Student: The target is a bacterial acyl-CoA-binding protein: MVDLKTQFESAAQEAQRLPKKPDNDTLLRLYALYKQATIGNATGKRPGFTDPVGRAKFDAWEKIKGMTAEQAMQKYIELVNQLKSS

The starting minibinder is: STAFERMTLKDQIKFLQDLLAKYEAAMAPVLAESAKGPEAAKRLRKRKDDLTYIFFFTDLFIDIVKYKLSQ

The predicted pose of the binder on its target:
């Protein structure tokens, strides 16, 4: 079987070539899972109210705080696979 | 292959960061004009949505290339 990290890396590459433009909520979900899988829990300062895009990204990432890298990789792979088949 | 694909991963990151800065600079006046009122916000909605999408995707792509580089 292909290991989880290899599957995750493949999914990350496939996310660059999705057939349809994902909506913003889906992009935020992809972002959050990718950051959790590669860096771990959100830390640092929440972006200020004058940066609503940065705030949305931070909030999406912080929302899944505590998810393990393995869990985040698995969920990322699943989401990319769903997007490929839609 | 494209010129982008022939770049090193470090050069790809730099290129994407420069592109992100351009999108951010383009976004600033759109947000400022949109804040003037509901008519301006309605007029600029498509441009705002397009820039928001491109900004998110470019930023996500930078993180992906950084991950590849860290391997």
């Amino acid at each position: 079987m292909v290991d989880l990290k290899t599957q995750f890396e493949s999914a990350a590459q496939e996310a660059q070539r999705l057939p349809k433009k994902p909506d913003n909520d889906t992009l935020l979900r992809l972002y959050a899972l990718y950051k959790q899988a590669t860096i771990g829990n959100a830390t640092g300062k929440r972006p200020g109210f004058t940066d609503p895009v940065g705030r949305a990204k931070f909030d999406a990432w912080e929302k899944i705080k505590g998810m393990t890298a393995e869990q985040a990789m698995q969920k990322y792979i699943e989401l990319v696979n769903q997007l490929k088949s839609s | 292959s494209t010129a982008f694909e022939r770049m090193t991963l470090k050069d790809q990151i730099k290129f994407l960061q420069d592109l992100l800065a351009k999108y951010e600079a383009a976004m600033a006046p759109v947000l400022a004009e949109s804040a003037k009122g509901p008519e301006a916000a309605k007029r600029l909605r498509k441009r705002k949505d397009d820039l928001t999408y491109i900004f998110f995707f470019t930023d996500l792509f930078i993180d992906i290339v950084k991950y590849k580089l860290s391997q």

Tutor: Every structure and every change in binding discussed here is predicted, not measured.

Student: The first candidate is K48F, in helix 2 of the binder. The starting design has no reliable pose, so K48 has no contacts to assign. Is the substitution positive, negative or null for affinity?

Tutor: Null, by the prediction. The binder still finds no definite position on the target, and the starting design remains the parent sequence.

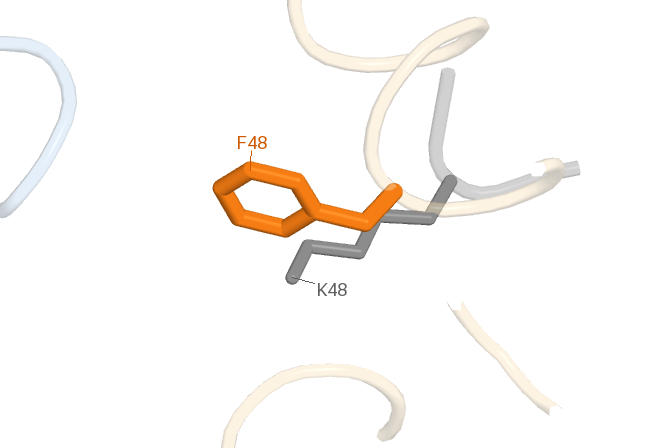
K48F, with the old side chain gray and the new one orange; target residues, otherwise blue, are too distant to appear. Throughout, dashed lines are the polar contacts of just the one model drawn; the description keeps to bonds found in a majority of the models.

Student: F56, also in helix 2, likewise has no assignable contacts. Does F56V hurt binding?

Tutor: No, it is predicted to help greatly. The binder now adopts a well-defined pose, with V56 against target L27, L28 and K57. A compact, branched side chain probably fits beside the two leucines where a phenyl ring is too bulky. F56V joins the parent sequence.

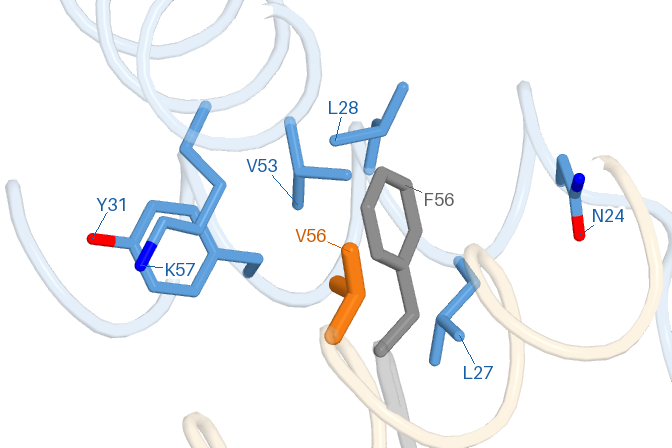
F56V, with target N24, L27, L28, Y31, V53 and K57.

Student: Further along that helix, I64 rests on target A12 and Y34. True or false: I64P makes a weaker binder.

Tutor: True, predicted binding becomes much weaker, and the pose is no longer reliable. Proline lacks the backbone hydrogen a helix needs, so it likely distorts this stretch.

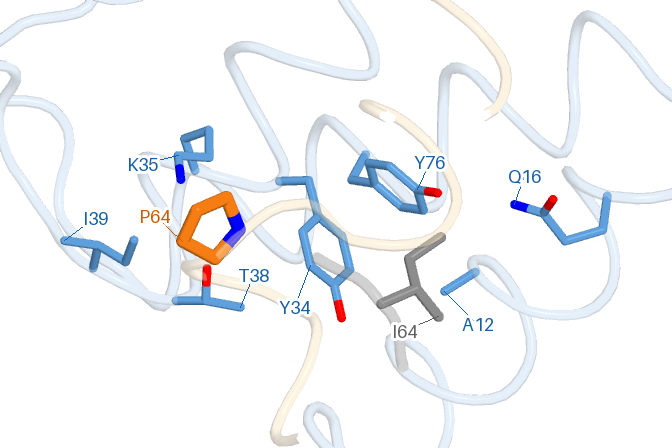
I64P laid onto the parent's pose, near target A12, Q16 and Y34.

Student: In helix 2, F57 contacts target Q16 and L27. How would you rate F57T for affinity?

Tutor: Strongly negative, as modelled. T57 reaches only L27, while binder Y53 loses target N24 and binder L60 loses target L30. Threonine seems too small to cover the surface that the ring spans.

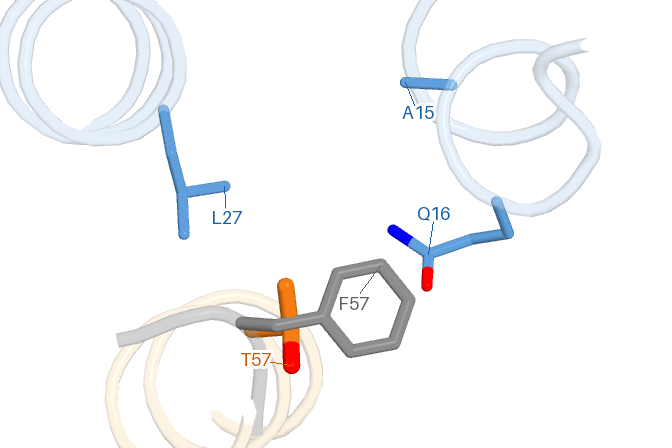
F57T, with target A15, Q16 and L27.

Student: Back to binder I64, on target A12 and Y34. Does I64F hurt binding?

Tutor: Yes, it is expected to hurt badly. F64 keeps both partners and adds target Q13, and binder Y67 gains a hydrogen bond to target E9. But binder Y53 and L60 again lose target N24 and L30. The larger ring may shift the helix, gaining contacts at one end at the expense of the other.

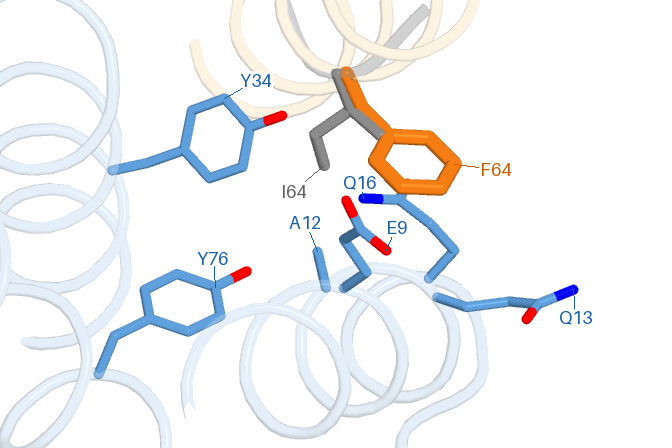
I64F, with target E9, A12, Q13 and Y34.

Student: Late in helix 2, Y67 lies against target E9, Y34 and T38. True or false: Y67I weakens binding.

Tutor: True, computed binding falls sharply, and no dependable pose remains. Isoleucine is hydrophobic, but probably lacks the reach and flat face that this surface calls for.

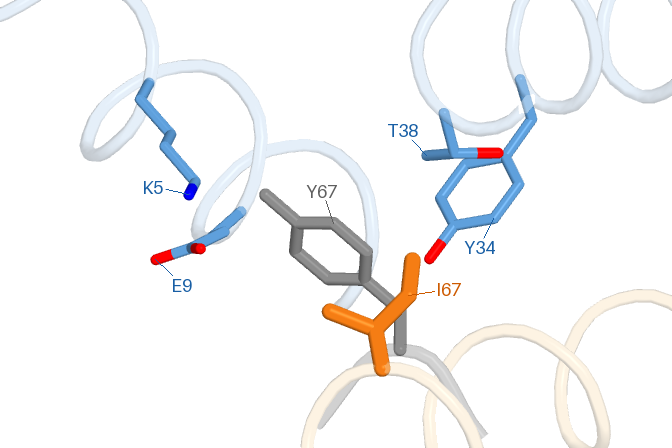
Y67I, with target K5, E9, Y34 and T38.

Student: Then rate Y67S, which replaces the same tyrosine with a small polar residue.

Tutor: Strongly negative in the prediction, again without a settled pose. Serine keeps a hydroxyl but holds it near the backbone, which suggests that a hydroxyl alone cannot stand in for tyrosine.

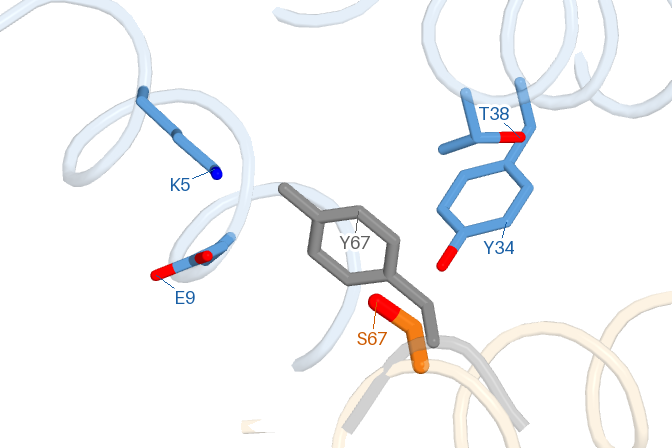
Y67S, with target K5, E9, Y34 and T38.

Student: Does Y67Q, a longer polar replacement at that spot, hurt binding?

Tutor: Yes, predicted binding drops. Q67 retains only target T38, and binder Q71 moves its hydrogen bond from target K5 to E9. Glutamine may be long enough to preserve the pose, but all three replacements point to a need for the ring.

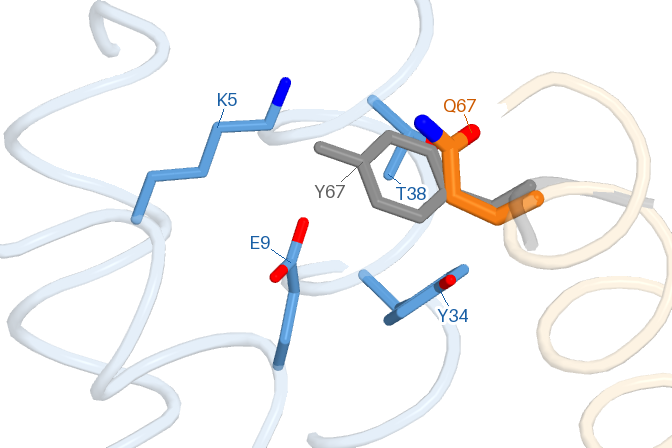
Y67Q, with target K5, E9, Y34 and T38.

Student: I54, in helix 2, makes no consistent contact with the target. True or false: I54Q makes a weaker binder.

Tutor: False, it is predicted to become stronger. Q54 has no lasting target partner either, so contacts don't explain the gain. Perhaps a polar, helix-friendly side chain suits this position better. I54Q is carried into the parent sequence alongside F56V.

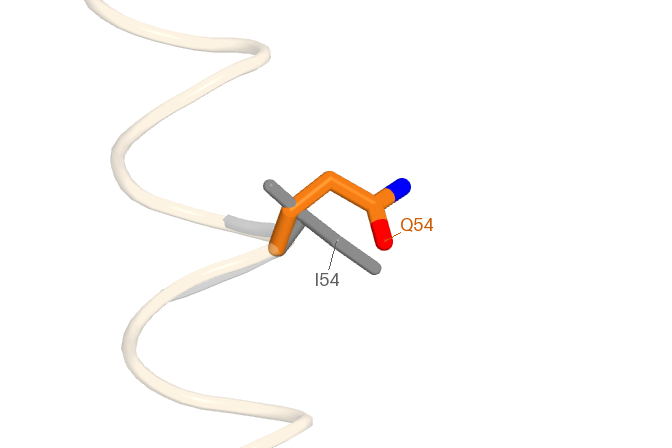
I54Q, with no target residue near enough to show.

Student: Q71, in the binder's terminal loop, hydrogen-bonds to target K5. Is Q71Y positive, negative or null?

Tutor: Negative for computed affinity. Y71 only grazes K5, and the lost hydrogen bond is the likely cost, since glutamine's flexible amide is a good acceptor for lysine.

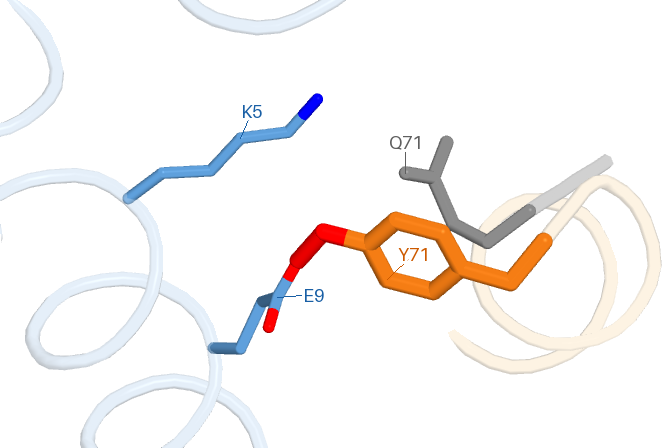
Q71Y, with target K5 and E9.

Student: Binder F57 sits on target Q16 and L27. Does F57W hurt binding?

Tutor: Yes, modelled binding weakens. W57 contacts target L18, P22 and L27, and new interactions appear elsewhere, including a salt bridge from binder E5 to target R17. However, binder L60 loses target L30 and Y31, and binder D49 loses its backbone hydrogen bond to target N24. The larger ring probably levers the helix out of its better fit.

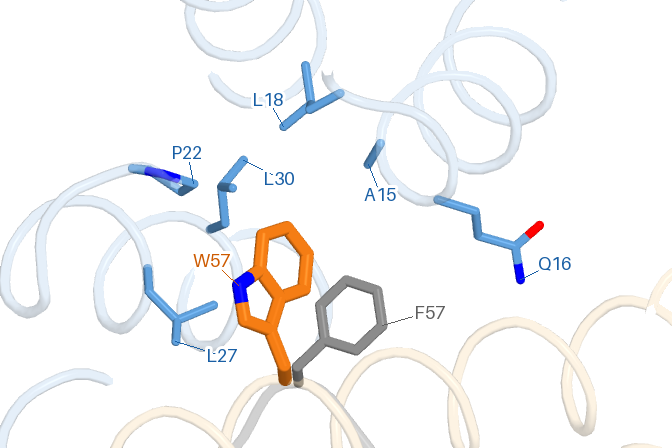
F57W, with target Q16, L18, P22 and L27.

Student: L60, in helix 2, nestles among target L30, Y31 and Y34. True or false: L60F weakens binding.

Tutor: True, and the predicted loss is large. F60 keeps those partners and adds target Y76, so the contacts alone don't account for it. The ring may overfill a space that suits leucine.

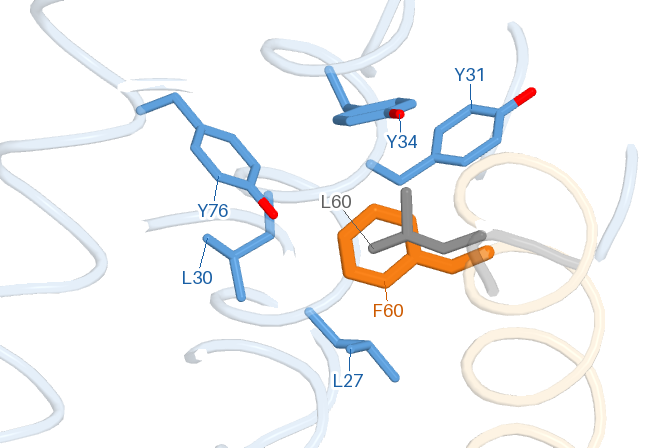
L60F, with target L27, L30, Y31, Y34 and Y76.

Student: F55, in the same helix, leans on target V53. Rate F55I for affinity.

Tutor: Positive, according to the prediction. I55 touches the same valine, so no new partner explains the gain; a smaller aliphatic side chain may simply fit it more comfortably. The parent sequence now carries I54Q, F55I and F56V.

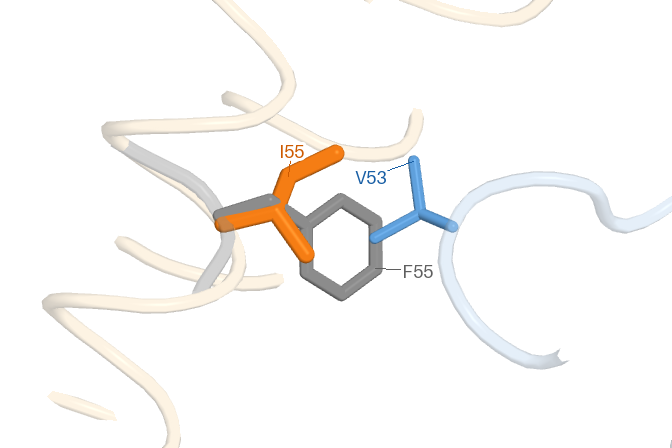
F55I, with target V53.

Student: Earlier in helix 2, D49 hydrogen-bonds through its backbone to target N24. Does D49G hurt binding?

Tutor: No, predicted binding is essentially unchanged. G49 makes the same backbone bond, which presumably explains why the side chain is dispensable. The parent sequence keeps D49.

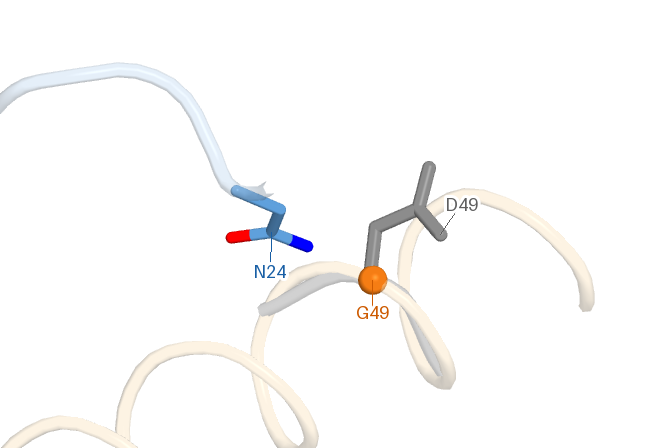
D49G, with target N24.

Student: F61, in helix 2, rests against target Q16. True or false: F61K makes a weaker binder.

Tutor: False; its computed binding barely shifts. K61 only brushes Q16, while binder D59, D63 and Y67 pick up packing against target Y31, K35 and Y34, respectively. Those adjustments may offset a minor loss. F61 stays.

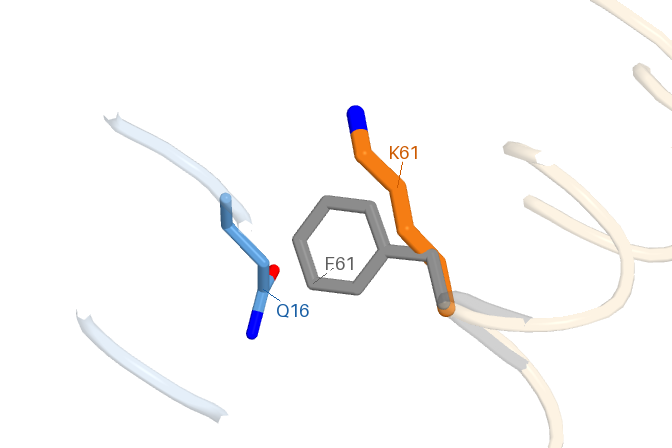
F61K, with target Q16.

Student: And how does F61W rate, enlarging that same ring beside target Q16?

Tutor: Null, as modelled. W61 contacts Q16 as phenylalanine does. With both lysine and tryptophan tolerated, this position probably lies at the rim of the interface. The parent sequence is unchanged.

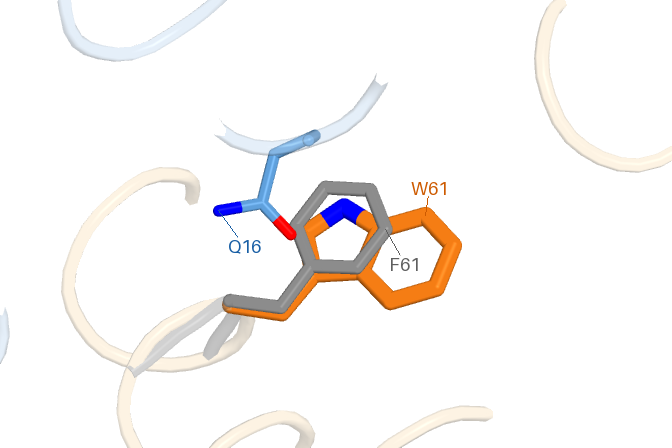
F61W, with target Q16.

Student: D63, in helix 2, touches target Y34 and forms a salt bridge with target K35. Does D63A hurt binding?

Tutor: No, binding is expected to stay about level. A63 loses the salt bridge but keeps Y34, and binder D59 and Y67 gain contacts with target Y31 and Y34. The bridge may be worth little in competition with water, or the added packing may compensate. D63 is retained.

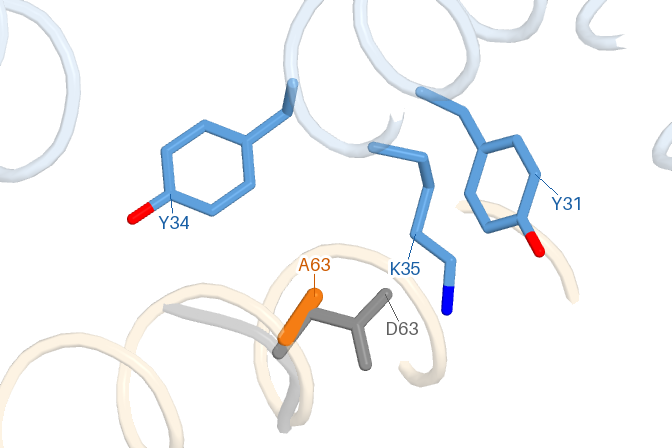
D63A, with target Y31, Y34 and K35.

Student: Which candidate is best overall?

Tutor: The one combining I54Q, F55I and F56V, which has a well-defined pose and far better predicted binding than the start: STAFERMTLKDQIKFLQDLLAKYEAAMAPVLAESAKGPEAAKRLRKRKDDLTYQIVFTDLFIDIVKYKLSQ

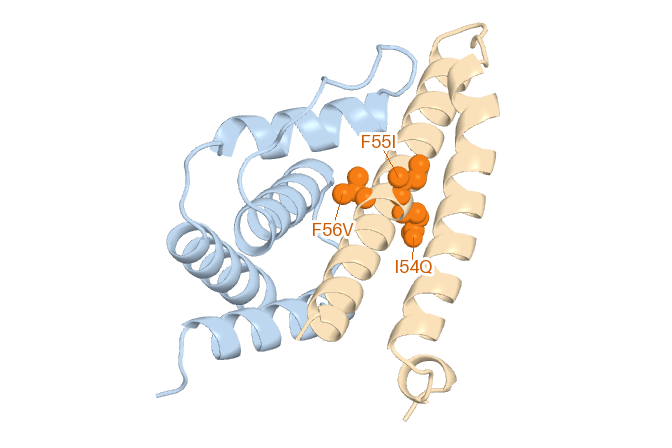
The final complex, with the target pale blue, the binder pale orange and the side chains of Q54, I55 and V56 as orange spheres.

Student: So what does this target want from a binder?

Tutor: The predictions favor a helix whose hydrophobic face is closely matched in size to the target. Binder V56 supplies a compact side chain against target L27, L28, Y31 and K57. Binder F57 spans target Q16 and L27, where both a smaller and a larger replacement fare worse. Binder L60 and I64 offer medium aliphatic groups around target Y34, and binder Y67 lays a ring against target K5, E9 and T38.

Around that core, they favor isoleucine over phenylalanine at binder position 55, glutamine over isoleucine at 54, and a hydrogen-bonding partner for target K5 at 71. Binder Y53 also covers target K21, P22, N24 and L27, and binder D50 and D59 form salt bridges with target K21 and K57, though no substitution tests those roles. Binder positions 49, 61 and 63 tolerate the changes tried.

The things to avoid in the binder are phenylalanine at 56, 60 or 64, proline within the contact helix, and losing the ring at 67. A larger side chain can touch more of this target and still lower predicted affinity, so fit is a better guide than bulk.